A proline lies within a helix on the surface of this target, just after a glycine. The pair offers a shallow, nonpolar patch with acidic and polar side chains nearby. The target is a PucR C-terminal helix-turn-helix domain-containing protein from Selenomonas ruminantium, possibly just one domain of it, and the binder is a nanobody.

Target sequence: MSLGRFHHPENGITCYEDLGVLKLLSHIRIEELDDFVQETLGPLVAYDDANKTDYLRTLEIYFQENESLPKAAERMFIHANTLRNRLKKIQDVLGVDLNRADRRVRFYVACQALRIIQHP

Starting nanobody: QVQLVESGGGLVQAGGTLKLSCAASGSISSFKLLAWYRQAPGKQRELVASILSDGVTVYADSVKGRFTISKDNAENTLYLRMNSLKPEDTAVYYCKAEESILRPGDDYWGQGTQVTVSS

Backbone model:
């Protein structure tokens, strides 16, 4: 997905808010993005590979749905309780408490950086 | 280039313990991920355990609580301590070093060491 597809580009204020993190990330060398993503999401990538799960994709969808459990579960065609259990496992694997805002921001940014690395 | 040589395999009875070593010919501190894989006869090679550059470990669910991966950067050696071994753990075990998890890069493999667990 290109950086030019953000919602409401005709309104600079809204577009500015949507583009801020991605704009900063687009200026970072790919090697530095890779190091950041590996440090932040690496354990989950390795877990999915070892256990044949899709928990990284689960986390991505959760952030795309603004951390709404009901909306993310609906999009994944699973019950909300199933998604809650997946998110608990994701937190265990990553060693993180996603109820902390500073942690949510870090992992959200890492998901955006991963999209840039995989879809430059 | 880095060469990896596994050792410590052998025959052990169920419930037993083995410690595998993987000696590297060069520095292992620069790799993003070090791992043990295994391949049983007629099966695909599977990831057993990983250790990331920051020391975080990840295990296949089938071995979690029984196996421990560790590394010694000063000795350039990767380890796998295997406790409570089961016949299902019988396989050739390979160590692997990866330069990158997310992008294509050079991966290095050992030649493997046989682990046989008798009932």
């Amino acid at each position: 997905m290109s950086l030019g597809r953000f919602h409401h580009p005709e309104n600079g204020i809204t577009c500015y808010e949507d583009l801020g993190v991605l704009k900063l990330l687009s200026h970072i060398r790919i090697e530095e993005l890779d190091d950041f993503v590996q440090e932040t999401l690496g354990p989950l990538v390795a877990y999915d590979d070892a256990n044949k799960t899709d928990y990284l994709r689960t986390l991505e969808i959760y952030f795309q749905e603004n951390e709404s459990l009901p909306k993310a579960a609906e999009r994944m065609f699973i019950h909300a309780n199933t998604l809650r259990n997946r998110l608990k496992k994701i937190q265990d694997v990553l060693g993180v408490d996603l109820n902390r805002a500073d942690r949510r921001v870090r992992f959200y940014v890492a998901c955006q950086a991963l999209r840039i690395i995989q879809h430059p | 280039q880095v060469q990896l040589v596994e050792s410590g395999g052998g025959l052990v009875q169920a419930g037993g313990t083995l410690k595998l070593s993987c000696a590297a010919s060069g520095s292992i501190s620069s790799f993003k991920l070090l791992a043990w894989y295994r391949q049983a006869p007629g099966k695909q090679r599977e990831l057993v355990a990983s250790i990331l550059s920051d020391g975080v470990t990840v295990y296949a669910d089938s071995v979690k609580g029984r196996f421990t991966i560790s590394k010694d950067n000063a000795e350039n050696t990767l380890y796998l301590r295997m406790n409570s071994l089961k016949p299902e753990d019988t396989a050739v075990y390979y160590c692997k070093a990866e330069e990158s998890i997310l992008r294509p890069g050079d991966d290095y493999w050992g030649q493997g060491t046989q682990v046989t667990v008798s009932s």

All structures and binding changes here come from a model that evaluates predicted interfaces, and none is measured. Numbering runs sequentially along each chain, not by an antibody scheme.

At the start, the nanobody's CDR2 covers the target's G42, P43, A46 and Y47, while K32 in CDR1 pairs with target D35. CDR3 lies along target D34, V37 and Q38 and reaches L114 and I117. Each design alters the parent sequence, meaning the best one so far, and is compared with it.

## Design 1: positions 52 and 103

L52F in CDR2 and R103L in CDR3 together bring a large predicted loss. In the parent sequence, L52 rests on target G42 and P43, while R103 forms a salt bridge with target D34 and touches I117. The variant cannot be placed reliably on the target, so there are no new contacts to explain the result.

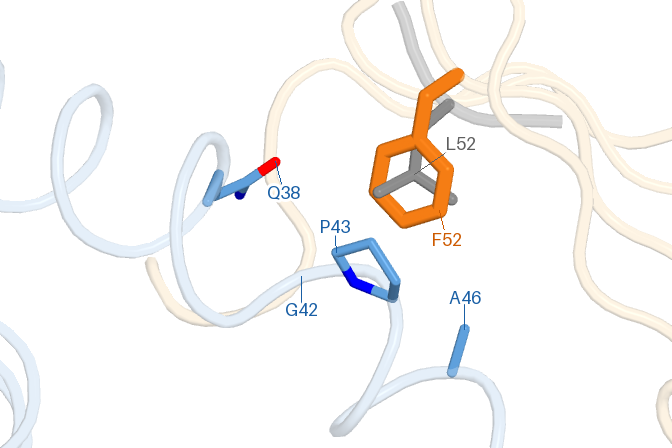
L52F near target Q38, G42, P43 and A46, with the old side chain gray, the new one orange and target residues blue. In every panel, a dashed line is a polar contact in that particular model; the text goes by what most predictions agree on, which may be fewer bonds.

## Design 2: positions 58 and 103

With V58I and R103Q, predicted binding is sharply reduced. V58 in CDR2 fits against target P43, A46 and Y47, and isoleucine adds bulk there, while glutamine removes the charge facing target D34. Again no dependable binding mode emerges, and the two effects cannot be separated.

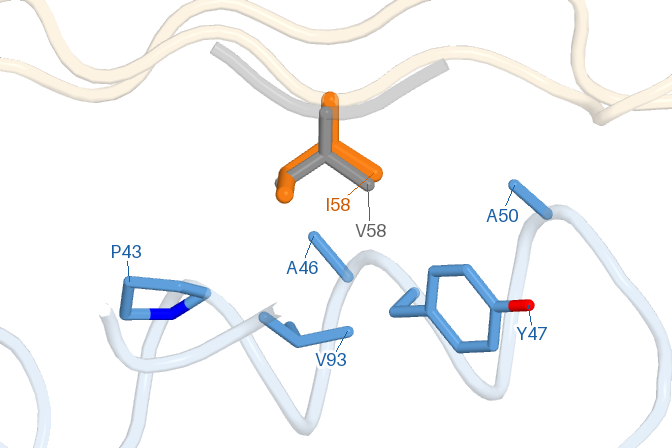
V58I beside target P43, A46, Y47, A50 and V93.

## Design 3: positions 52, 56 and 101

The combination of L52F, V56I and I101Q comes out ahead in the prediction. F52 extends the leucine's coverage to target A46, and I56 stays on P43. In CDR3, I101 only leaned on target Q38, whereas Q101 also reaches G42 and V45 and makes hydrogen bonds involving the backbone at Q38 and G42.

Elsewhere, nanobody L47 meets target A46 and E99 gains a backbone hydrogen bond with Q38. A glycine leaves its stretch of helix backbone accessible, which plausibly suits an amide side chain, but the credit is shared. All three changes are carried forward.

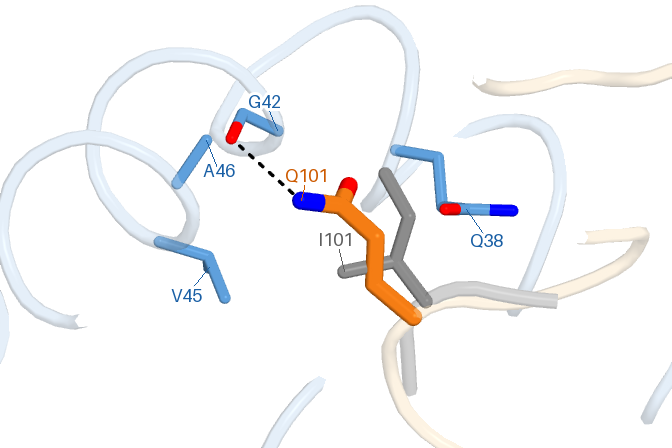
I101Q among target Q38, G42, V45 and A46.

## Design 4: positions 30, 103 and 106

For S30R, R103L and D106L, the predicted effect is positive. L103 keeps the arginine's contact with target I30 and D34 but gives up I117 and the salt bridge. Nanobody E99 and L102 also lose their contacts with target Q38. Positions 30 in CDR1 and 106 in CDR3 stay clear of the target before and after. The contacts do not explain the gain, but the salt bridge appears dispensable in this setting, and all three changes join the parent sequence.

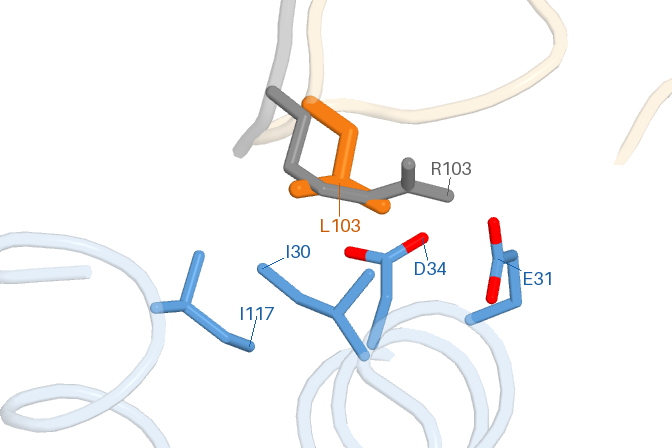
R103L with target I30, E31, D34 and I117.

## Design 5: positions 52, 100 and 103

F52L, S100T and L103R are together predicted to be very damaging. Two of these restore starting residues, and the third adds a methyl group to S100, a CDR3 serine that hydrogen-bonds to target D34. Branching could disturb that bond, but the model finds no convincing complex in which to check.

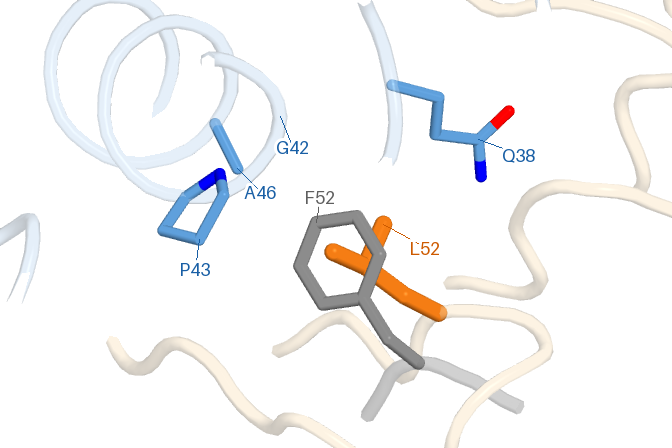
F52L near target Q38, G42, P43 and A46.

## Design 6: positions 53 and 98

S53N in CDR2 and E98A in CDR3 yield a predicted gain. Neither position makes lasting contact with the target in either form. Removing a negative charge may help near an acidic surface, or the loops may settle differently, but the contacts give no answer. Both changes are kept.

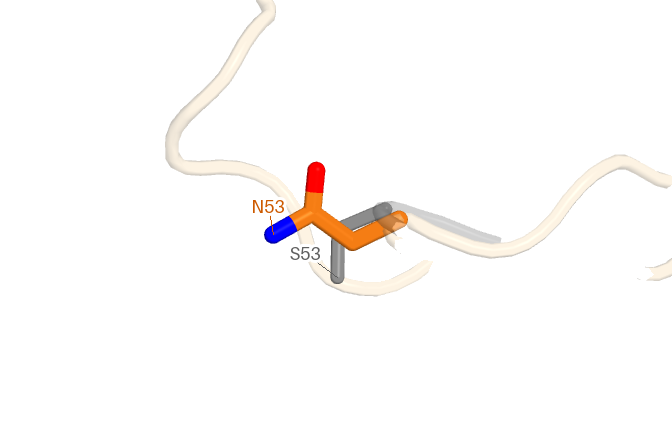
S53N, with no target residue near enough to be drawn.

## Design 7: positions 58, 100 and 101

A design with V58P, S100T and Q101M comes out far behind in the prediction. P58 loses target A46, and T100 only grazes D34 and Q38, without the serine's hydrogen bond. M101 covers the same target residues as glutamine but lacks its bond to the G42 backbone. New contacts from nanobody I56 to target L94 and from L103 to target E31 do not compensate, which suggests that nonpolar contact is a poor substitute for these bonds.

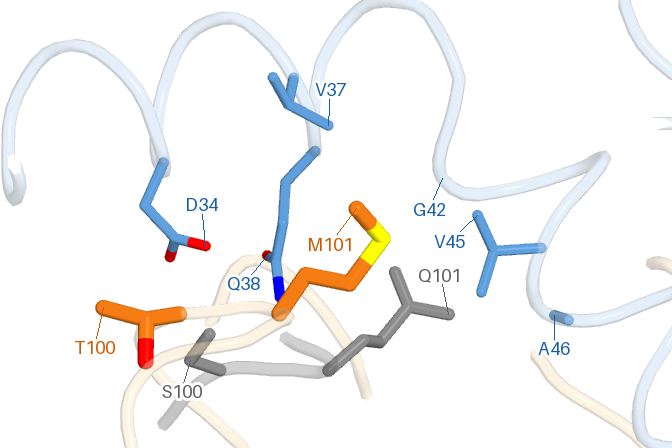
Q101M and S100T with target D34, V37, Q38, G42, V45 and A46.

## Design 8: position 58

V58L alone reduces predicted binding. Leucine touches target P43, A46 and Y47 just as valine does, but nanobody F52 loses contact with A46. The longer side chain may shift CDR2 on this shallow surface, so size and shape seem to matter as well as hydrophobicity.

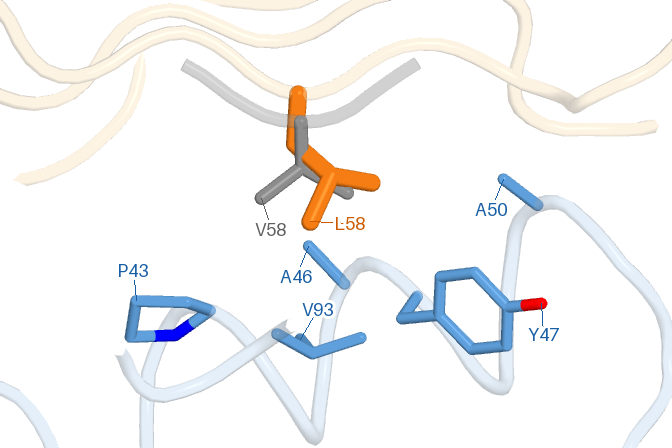
V58L beside target P43, A46, Y47, A50 and V93.

## Design 9: positions 59 and 103

The predicted effect of Y59N with L103N is strongly negative. In CDR2, Y59 only brushes target A50 and N51, and asparagine retains just the faint touch on N51. The clearer difference is at 103, where leucine lies against target I30 and D34 and asparagine falls away. A short polar group probably suits I30 poorly, though losing the tyrosine may also contribute.

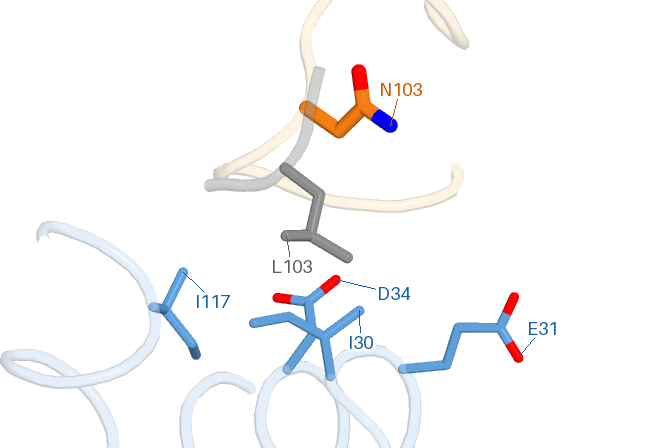
L103N near target I30, E31, D34 and I117.

## Design 10: positions 52, 56 and 101

F52N, I56S and Q101Y produce a large predicted loss. The small polar residues at 52 and 56 leave target P43, and nanobody V58 loses both P43 and Y47. Y101 gives up target G42 and V45 for a backbone hydrogen bond with D34. Nanobody R45 and L102 gain backbone bonds too, with target K52 and D34 respectively. The nanobody appears to shift once its nonpolar cover over the proline is gone.

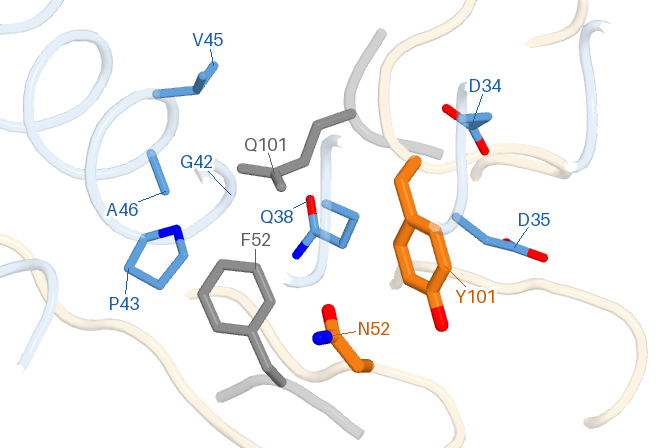
Q101Y and F52N with target D34, D35, Q38, G42, P43, V45 and A46.

## Design 11: positions 59, 100 and 102

With Y59L, S100N and L102T, predicted binding is greatly reduced. Position 59 remains marginal, and N100 loses the serine's hydrogen bond to target D34. L102 in CDR3 nestles against target V37, L114 and I117, which the shorter, more polar threonine only skims. Both CDR3 losses are plausible causes, and added contacts from nanobody F52 to target Q38 and from L103 to I117 do not offset them.

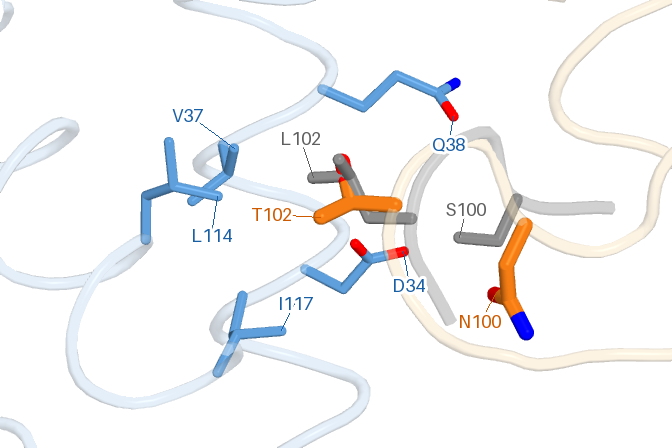
L102T and S100N with target D34, V37, Q38, L114 and I117.

## Design 12: positions 52, 100 and 101

F52L, S100R and Q101I leave the design well behind in the prediction. R100 replaces the hydrogen bond to target D34 with a salt bridge and touches E31. I101 keeps target Q38 and V45 but cannot bond to the G42 backbone through its side chain, and nanobody L52 and L47 both miss A46. A new charge pair is evidently not enough to carry this combination.

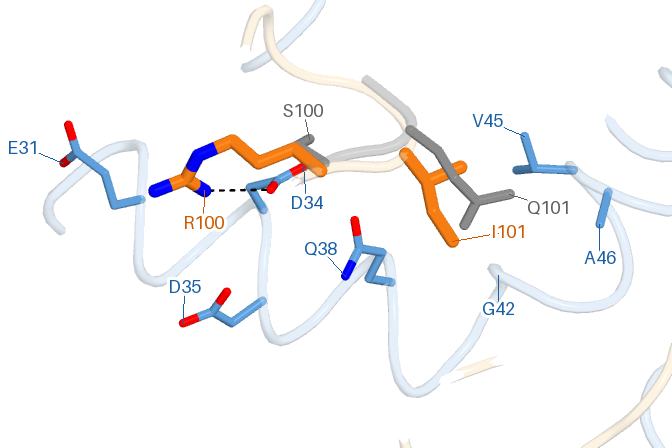
Q101I and S100R with target E31, D34, D35, Q38, G42, V45 and A46.

## Design 13: positions 32, 102 and 103

Combining K32H, L102Y and L103R is predicted to be highly damaging. H32 trades the lysine's salt bridges with target D34 and D35 for a hydrogen bond to D35. Y102 reaches target V45 in place of I117, and R103 regains its salt bridge with D34. Although unchanged, nanobody Q101 loses its hold on target G42, perhaps because the bulky tyrosine next door displaces the loop.

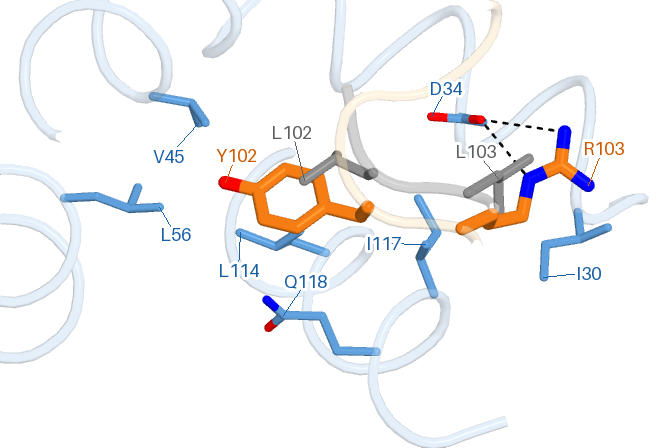
L102Y and L103R with target I30, D34, V45, L56, L114, I117 and Q118.

## Design 14: position 52

F52L by itself leaves predicted binding essentially unchanged. Leucine still covers target G42 and P43 while giving up A46, and nanobody L102 exchanges target I117 for V45. Either hydrophobic residue seems to serve, so the loss in design 12 probably lies with the changes at 100 and 101. The parent sequence keeps F52.

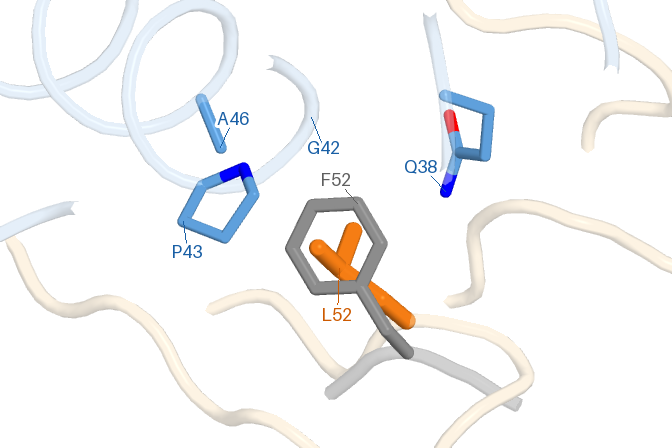
F52L beside target Q38, G42, P43 and A46.

## Design 15: position 33

L33Q in CDR1 is predicted to be advantageous. The leucine has no stable contact with the target, and the glutamine only just reaches A46. The notable difference is at nanobody Q101, which adds hydrogen bonds to target Q38 and the A46 backbone, though it sits less snugly against G42. Meanwhile nanobody D61 loses its bond to target Y47, and L102 leaves V37. Q33 may act indirectly by positioning Q101, and it is carried forward.

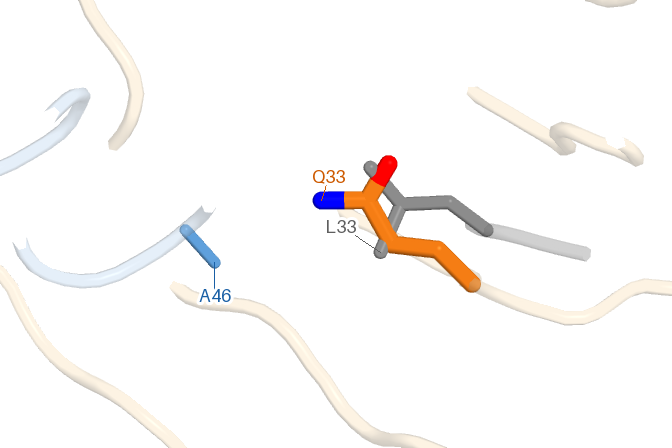
L33Q near target A46.

## Design 16: position 101

Q101H causes a large predicted loss. Glutamine bonds to target Q38 and the backbone of G42 and A46, whereas histidine retains only contact with V45. The return of the bond between nanobody D61 and target Y47 does not make up for this. Histidine can also donate and accept hydrogen bonds, so the reach and flexibility of glutamine probably count as much as its polarity.

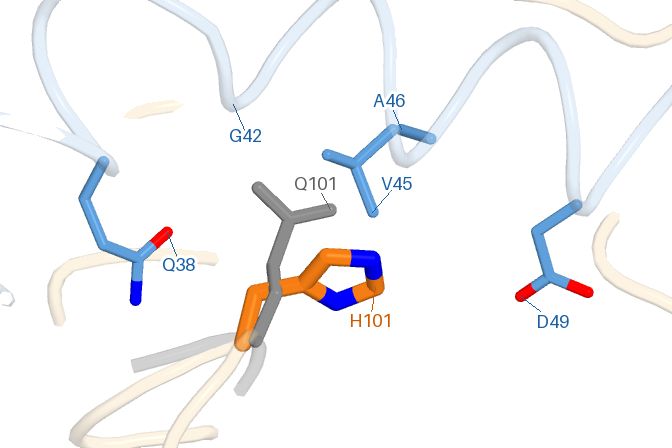
Q101H among target Q38, G42, V45, A46 and D49.

## Design 17: positions 50, 52 and 102

For S50M, F52H and L102H, the predicted effect is heavily negative. S50 in CDR2, at the edge of target A46, becomes much larger. Polar rings replace F52 over target G42 and P43 and L102 against target L114. Crowding or a polarity mismatch could be responsible, but the model gives no trustworthy arrangement to inspect.

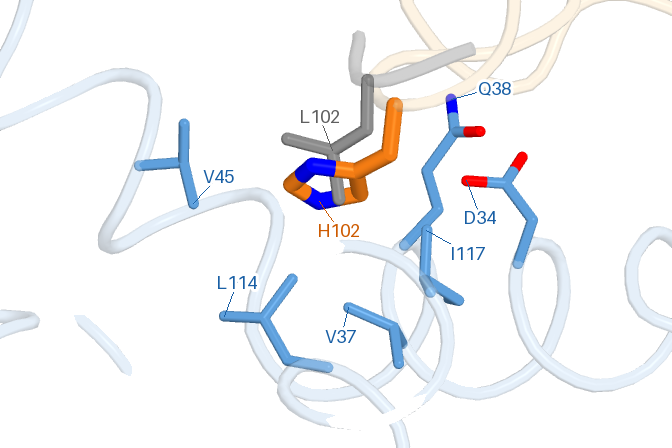
L102H with target D34, V37, Q38, V45, L114 and I117.

## Design 18: positions 32 and 102

K32E with L102M comes out far behind in the prediction. Glutamate puts a negative charge where lysine pairs with target D35, and methionine replaces the leucine on target L114. Repulsion is the simpler explanation, but the complex is too uncertain to confirm it or to clear the methionine.

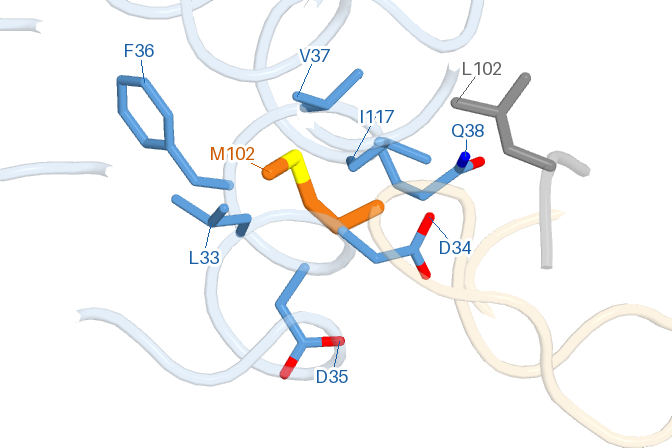
L102M, with the variant laid onto the earlier design's pose, near target L33, D34, D35, F36, V37, Q38 and I117.

## What the target asks of a binder

The best sequence overall is design 15, which carries S30R, L33Q, L52F, S53N, V56I, E98A, I101Q, R103L and D106L. Its predicted binding is greatly improved over the start, and its interface is modelled with confidence.

Final nanobody: QVQLVESGGGLVQAGGTLKLSCAASGSISRFKQLAWYRQAPGKQRELVASIFNDGITVYADSVKGRFTISKDNAENTLYLRMNSLKPEDTAVYYCKAAESQLLPGLDYWGQGTQVTVSS

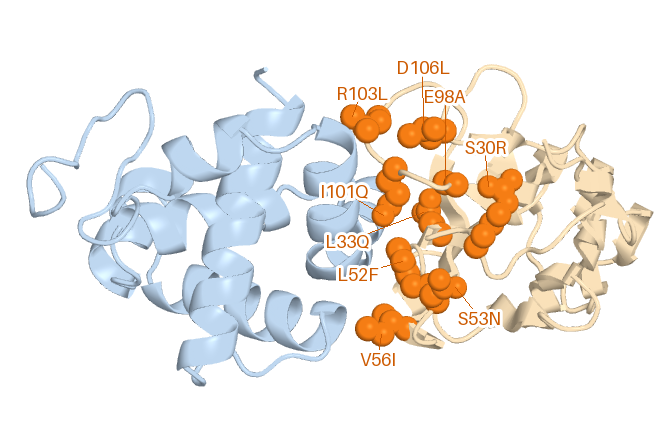
The whole final complex, with the target pale blue, the nanobody pale orange and the side chains that differ from the start as orange spheres.

The predictions favor a nonpolar cover over target G42, P43, A46 and Y47: phenylalanine or leucine at nanobody position 52, isoleucine at 56 and a compact valine at 58. Beside it, they favor glutamine at 101, bonding to target Q38 and the helix backbone, with glutamine at 33 as likely support. In the framework, Y37 bonds to target D49, L47 lies on A46, D49 and A50, and D61 meets N51, though none of these was varied.

Around the target's acidic D34 and D35, the favored nanobody residues are K32 for a salt bridge and S100 for a hydrogen bond. Leucines at 102 and 103 meet the target's hydrophobic L114 and I30. These preferences are less certain, because they come from combined changes.

The clearest things to avoid are histidine at 101 and leucine at 58, each predicted to be damaging alone. Polar residues over the proline or at 102, larger residues at 100 and loss of the lysine at 32 appear only in designs with large predicted losses. Extra salt bridges to target D34 do not rescue designs that give up close fit and hydrogen bonding along the helix.